Redesigning a nanobody against a Bacteroidota thioredoxin

The target was a thioredoxin from Bacteroidota, possibly one domain of a longer protein. Its binding site combined a stretch of beta strand, neighbouring helices and loops, and the tail of the chain.

Target sequence: MQNVFSYADFSQKMEGHDRVALLIHNPENEFSRCAFRSITEALHLSQTISVFIADVSQVRDIHSVYRIENEPSLLLFVKGELVNVVEGCHESDYFKAMMDHGLSGKN

The binder was a nanobody of 116 residues, with three variable loops, CDR1 to CDR3, on a supporting framework.

Starting sequence: QVQLQESGGGLVQAGGSLRLSCVASGRTDGISNMVWFRQAPGKERKFVAAIFDTTPYDAESVKGRFTISRDNAKNTVHLQMNSLKPEDTAVYYCHSFLRASRRHYWGKGTQVTVSS

Residues are numbered sequentially along each chain, with no antibody numbering scheme. All structures and binding effects here were model predictions, and experiments might show something different.

At the start, the binder's CDR3 lay along target strand residues L82 to V85. CDR2 covered the helix around target A97 and H101, CDR1 reached target K106 in the tail, and framework residues gathered around target Y94. A script chose the changes, making each variant from the best design so far, called the template.

1. The first change was T55V in CDR2, and the predicted hold on the target became tighter. Valine replaced threonine's hydroxyl with a methyl group, but both residues only grazed target H101. Elsewhere, binder E44 lost its packing against target F31, and binder R99 lost a hydrogen bond to the backbone of target G105. These contacts did not explain the gain. T55V was carried forward.

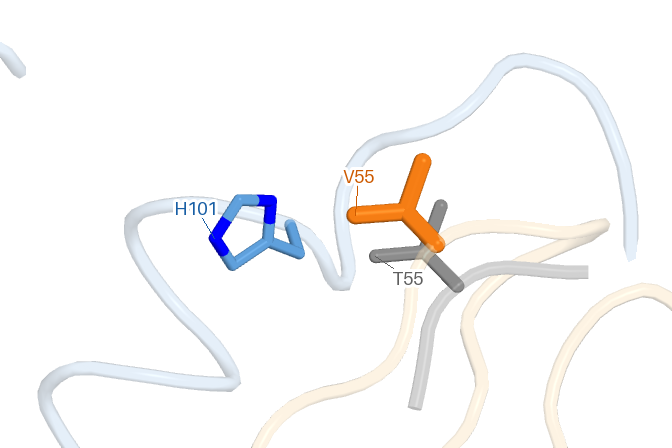
T55V beside target H101, with the old side chain in gray, the new one in orange and the target in blue. Each close-up shows one of several predicted models, with close polar atoms joined by dashes; the text goes by what most predictions agree on, which may be fewer bonds.

2. Under R99L in CDR3, the modelled interface became much weaker. Arginine had formed a salt bridge with target E81 and rested against target V83 and N107. Leucine touched target L82 and V83 but had no charge to offer E81, and binder F97 and R102 also lost contacts. Removing the long, positive side chain may have unsettled the wider loop. The template kept R99.

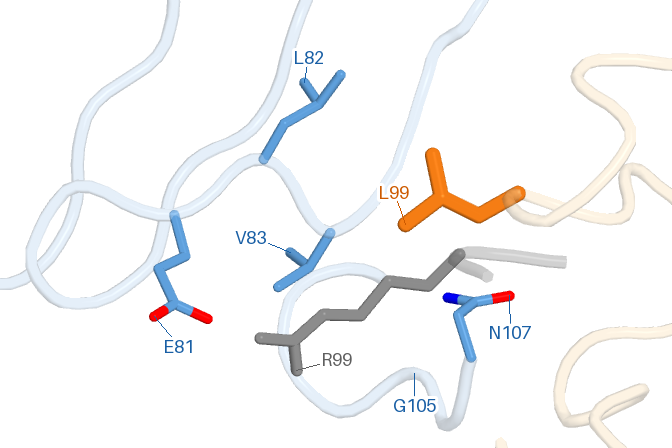
R99L with target E81, L82, V83, G105 and N107.

3. The binding prediction for I31L in CDR1 was a loss. Isoleucine had only brushed target N107, and leucine found no lasting contact. Binder S32 also lost its hydrogen bond to the backbone of target K106, while binder R99 came away from target N107. Position 31 may have mattered through its effect on other residues near the tail. The change was dropped.

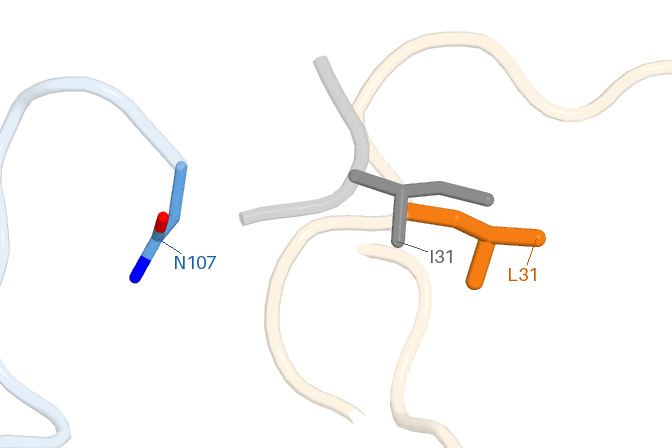
I31L beside target N107.

4. Relative to the template, G30S and I31Y together made the predicted interaction weaker. The backbone of binder G30 had hydrogen-bonded to that of target N107, which binder I31 touched lightly. Neither new residue kept a steady contact. Glycine allows backbone shapes that other residues resist, and tyrosine adds bulk, so either change could have been responsible. Neither was kept.

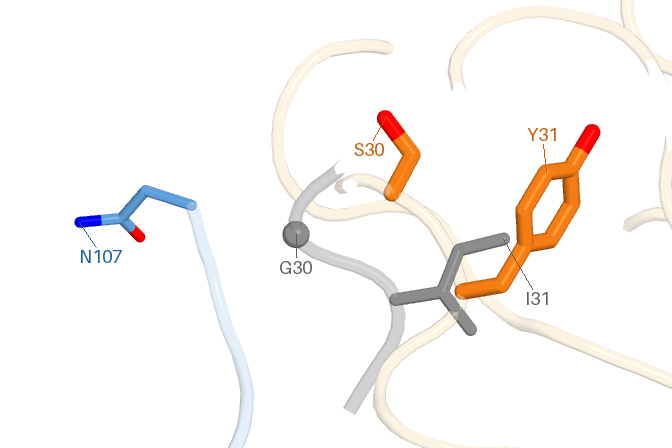
G30S and I31Y beside target N107.

5. Variant R99Y led to a large loss in predicted affinity. Where arginine had paired with target E81 and lain against target V83 and N107, the tyrosine variant could not be placed reliably, leaving no new contacts to interpret. Like leucine, tyrosine lacked a positive charge, a plausible common cause. The template stayed as it was.

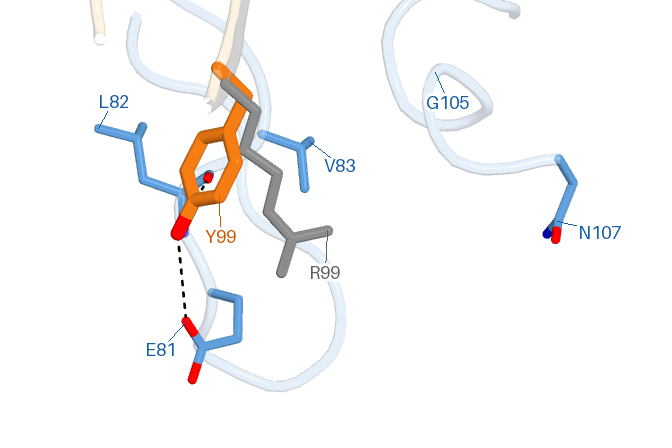
R99Y with target E81, L82, V83, G105 and N107.

6. With N33S in CDR1, predicted affinity sank far below the template's. Asparagine had made only glancing contact with target N84 and N107, and the shorter serine made none that lasted. Binder S32 lost its hydrogen bond to the backbone of target K106, although binder H104 gained one to the backbone of target V85. That exchange hardly explained so large a loss, and asparagine may instead have helped shape the loop. N33 stayed.

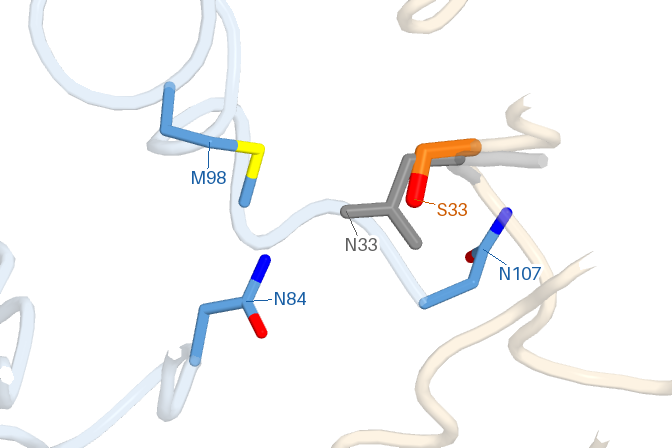
N33S with target N84, M98 and N107.

7. The next change was F97L in CDR3, and the predicted hold became much looser. Phenylalanine had lain across target V83, N84 and V85, whereas the leucine variant had no dependable bound arrangement. Both side chains are hydrophobic, so this stretch of strand seemed to need the breadth of a flat ring as well. The change was discarded.

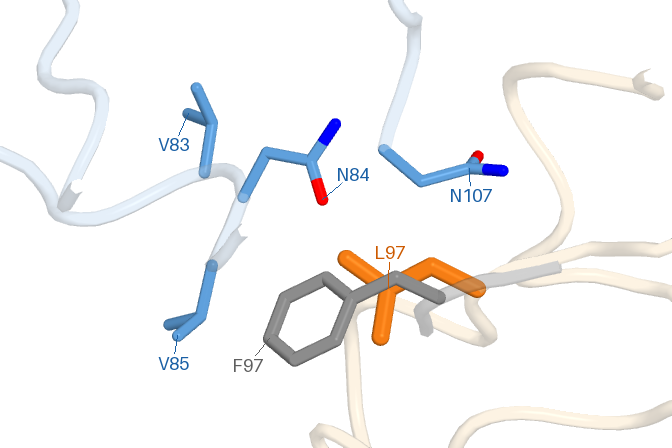
F97L with target V83, N84, V85 and N107.

8. Under N33L, the computed interface became much weaker. Asparagine had skimmed target N84 and N107, but with leucine the binder's position was uncertain. Leucine is close to asparagine in size and lacks its hydrogen-bonding amide, which suggested that filling the space was not enough. The template again kept N33.

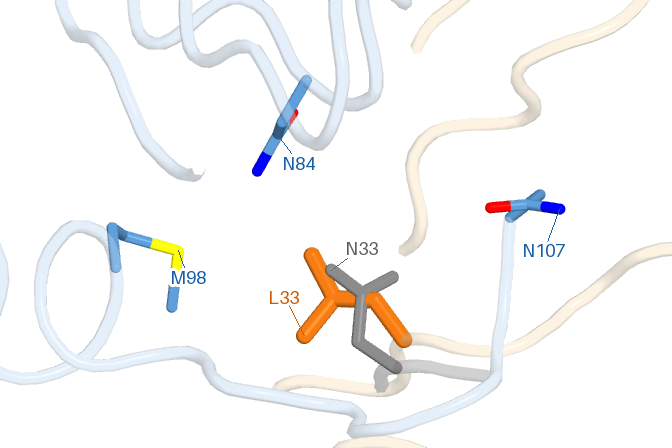
N33L with target N84, M98 and N107.

9. For I31E, the binding prediction was a loss. Glutamate grazed target N107 much as isoleucine had, and its negative charge yielded no salt bridge with target K106. As with I31L, binder S32 lost its hydrogen bond to the backbone of that lysine, again hinting at an indirect effect on CDR1. I31 remained.

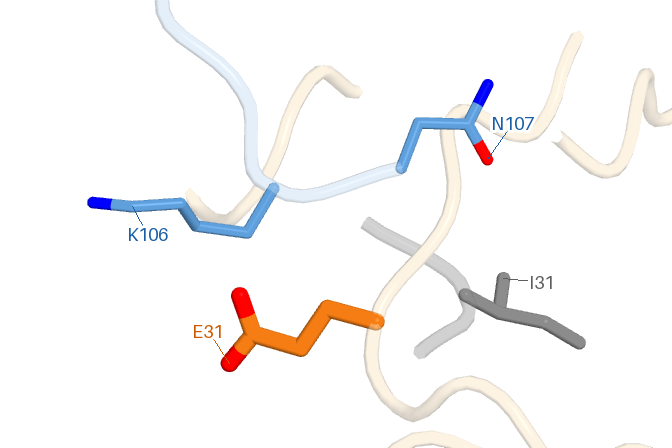
I31E with target K106 and N107.

10. Compared with the template, R102M in CDR3 made the predicted interaction stronger. Arginine had packed against target L82 and hydrogen-bonded to the backbone of target V65. Methionine kept only the packing, and binder F97 lost contact with target V83. A flexible, uncharged side chain may have better suited a spot near the target's hydrophobic L82 and positive R67, though the contacts alone did not show why. R102M joined T55V in the template.

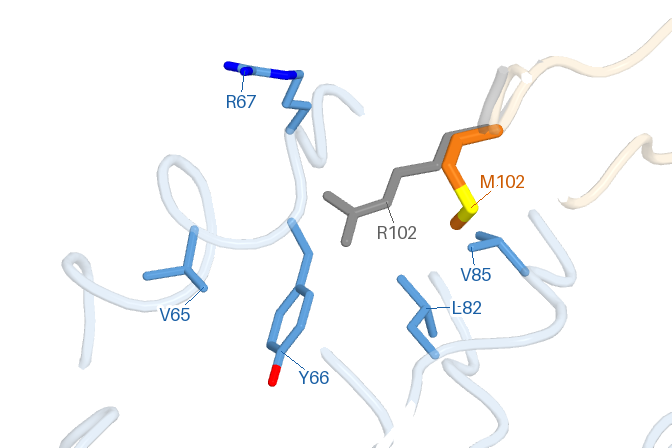
R102M with target V65, Y66, R67, L82 and V85.

11. Variant H104Q in CDR3 came out about level in predicted affinity. Glutamine preserved histidine's hydrogen bond to the backbone of target V85 and added packing against target E87. Binder F97 regained target V83, and binder M102 reached target Y66. The two polar side chains apparently did much the same job, and the extra contacts brought no clear benefit. The template kept H104.

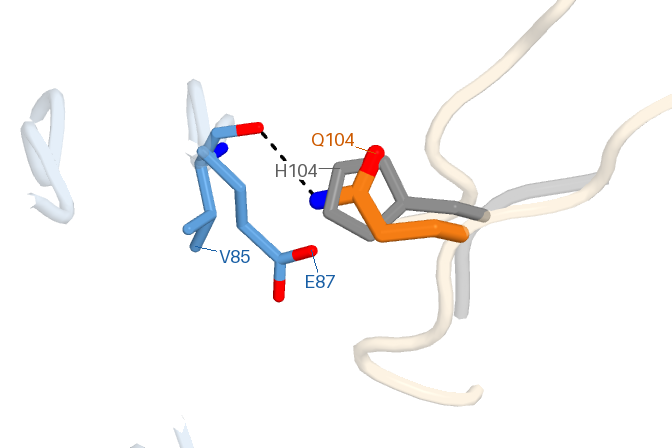
H104Q with target V85 and E87.

12. The N33M variant's predicted affinity fell below the template's. Asparagine had been lightly touching target N84, M98 and G102, while methionine settled against target M98. The new hydrophobic contact apparently did not make up for whatever asparagine had supplied, in keeping with the serine and leucine results. The change was not kept.

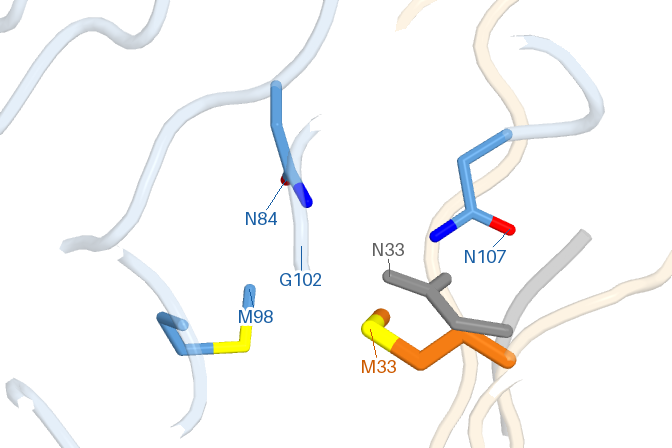
N33M with target N84, M98, G102 and N107.

13. The changes were V55T and Y57I, both in CDR2, and the predicted hold became tighter. Position 55 returned to its original threonine and still only brushed target H101. In the template, binder Y57 had packed against target A97, while isoleucine met both A97 and H101. A compact, branched side chain may have fitted this helix more closely, but neither change was tested alone on this template. Both were adopted, leaving Y57I and R102M as the differences from the start.

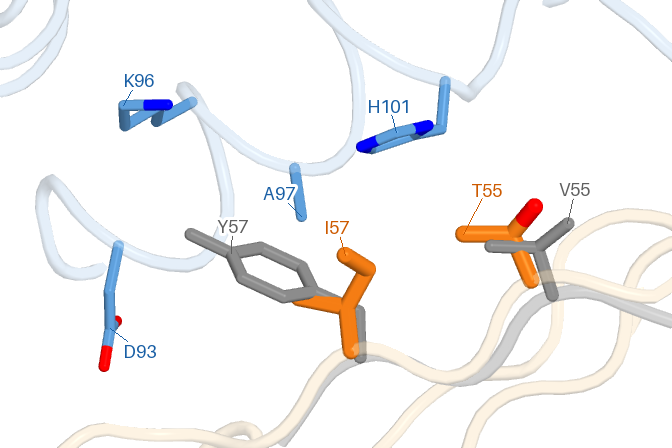
V55T and Y57I with target D93, K96, A97 and H101.

14. Under R99K, the modelled interface became neither clearly stronger nor weaker. In this template, arginine packed against target V83 and N107 and shared a backbone hydrogen bond with the latter. Lysine kept that bond and the V83 contact, and formed a salt bridge with target E81. Set beside leucine and tyrosine, this suggested that either long, positive side chain would serve. R99 stayed.

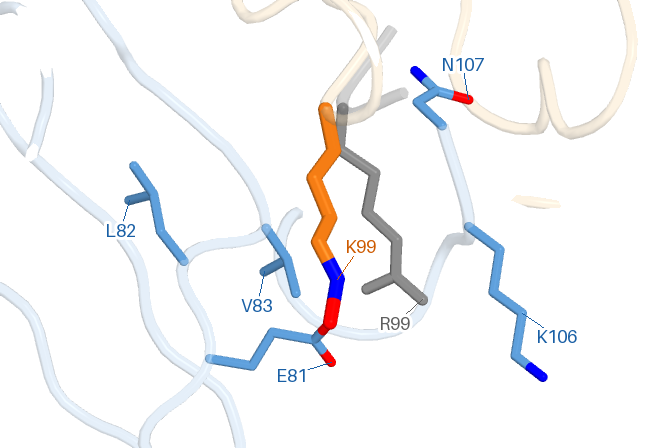
R99K with target E81, L82, V83, K106 and N107.

15. The binding prediction for F52H in CDR2 was a large loss. Phenylalanine had covered target A97, M98, H101 and G102 at the end of a helix. The histidine variant gave no trustworthy placement, and its smaller, more polar ring was probably a poor match for this largely nonpolar patch. The change was dropped.

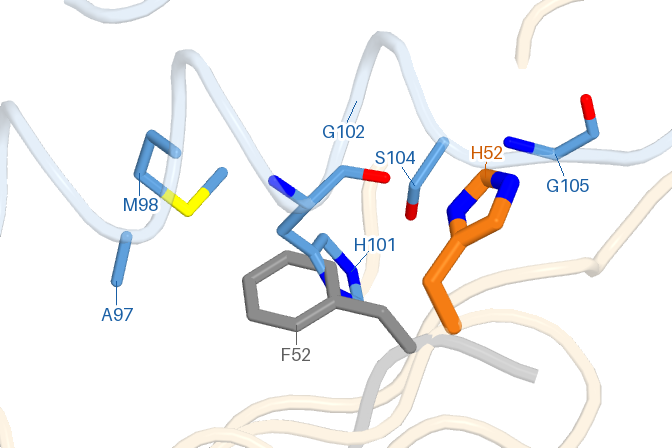
F52H with target A97, M98, H101, G102, S104 and G105.

16. Relative to the template, F52I made the predicted interaction much weaker. Isoleucine preserved the hydrophobic character, yet no reliable arrangement replaced phenylalanine's packing on the target helix. Being nonpolar seemed insufficient without the ring's reach and flat face. The template kept F52.

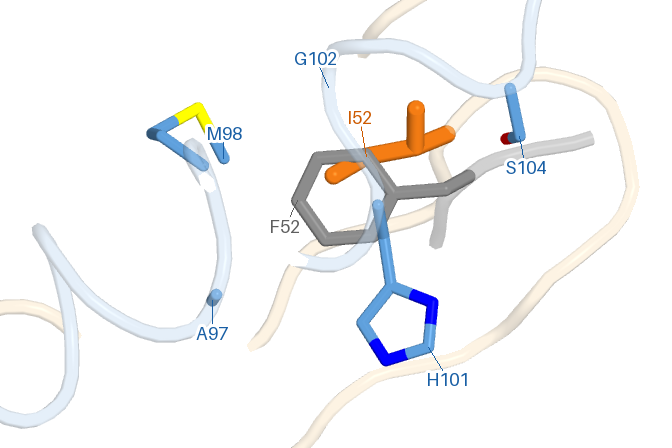
F52I with target A97, M98, H101, G102 and S104.

17. Variant F52Q brought a large drop in predicted affinity. With flexible, polar glutamine in place of the ring that had spanned the target helix end, the bound position was again unresolved. Together, the substitutions here suggested that size, shape and hydrophobicity all counted. This change was also discarded.

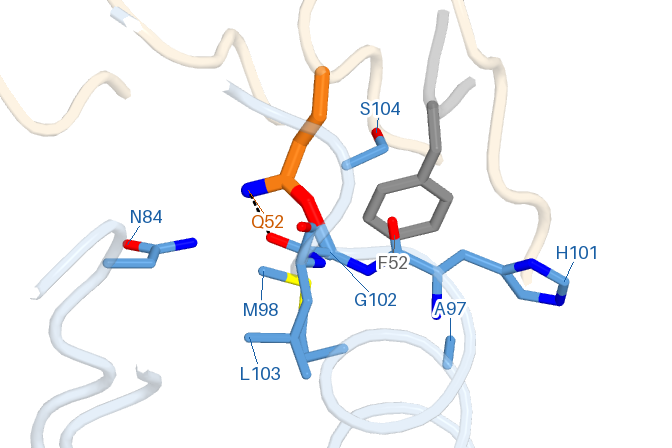
F52Q with target N84, A97, M98 and H101 to S104.

18. The F97Y variant's predicted affinity rose above the template's. Tyrosine kept phenylalanine's packing against target N84 and V85, along with the hydrogen bond from its own backbone to target N107, and also reached target V83. Binder M102 moved from target L82 to target Y66 and R67, while binder R103 came near R67, a potentially repulsive pairing of positive charges. Keeping the ring probably preserved what leucine had lost, but the new hydroxyl had no evident hydrogen-bond partner on the target, so the gain may have come from repacking. F97Y was kept.

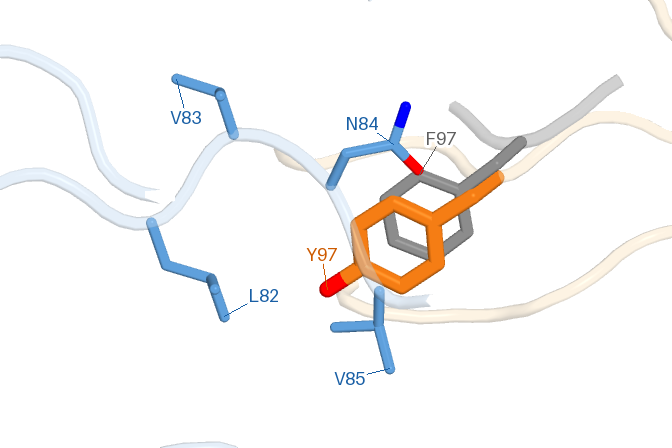
F97Y with target L82, V83, N84 and V85.

That variant was the best design overall, carrying Y57I, F97Y and R102M. Its predicted binding was far better than the starting design's, and its interface was modelled with confidence.

Final sequence: QVQLQESGGGLVQAGGSLRLSCVASGRTDGISNMVWFRQAPGKERKFVAAIFDTTPIDAESVKGRFTISRDNAKNTVHLQMNSLKPEDTAVYYCHSYLRASMRHYWGKGTQVTVSS

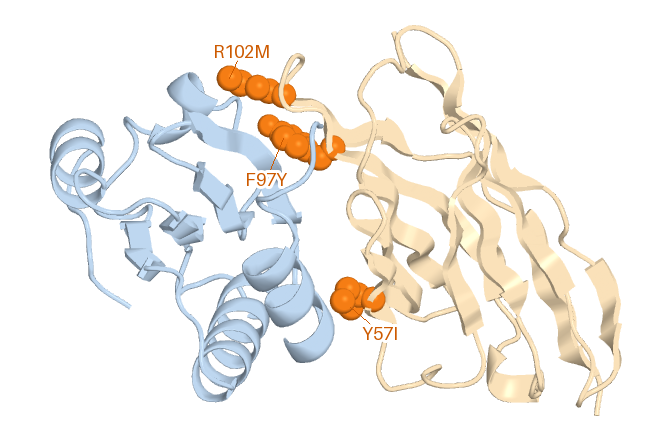
The final complex, with the target in pale blue, the binder in pale orange and the side chains changed by Y57I, F97Y and R102M as orange spheres.

Against this target, the predictions favored an interface built on two aromatic rings and a positive charge. Binder position 52 did best with phenylalanine against the helix around target M98. Position 97 needed a ring across target V83 to V85, with tyrosine ahead of phenylalanine. Position 99 took arginine or lysine near target E81.

Around that core, the predictions favored methionine over arginine at binder position 102, and isoleucine at 57 when paired with threonine at 55. Histidine and glutamine served about equally at 104. CDR1 did best with its original G30, I31 and N33, and in the final model binder S32 and N33 hydrogen-bonded to the target's tail. Framework residues V35, F37 and F47 packed around target Y94, and binder K46 formed a salt bridge with target E91, although none of those framework positions was varied.

The changes to avoid, on these predictions, were smaller or more polar side chains at binder position 52, loss of the ring at 97, uncharged residues at 99, and substitutions at 31 or 33. Those last two positions hardly touched the target when they were tested, yet every variant that altered them lowered predicted binding.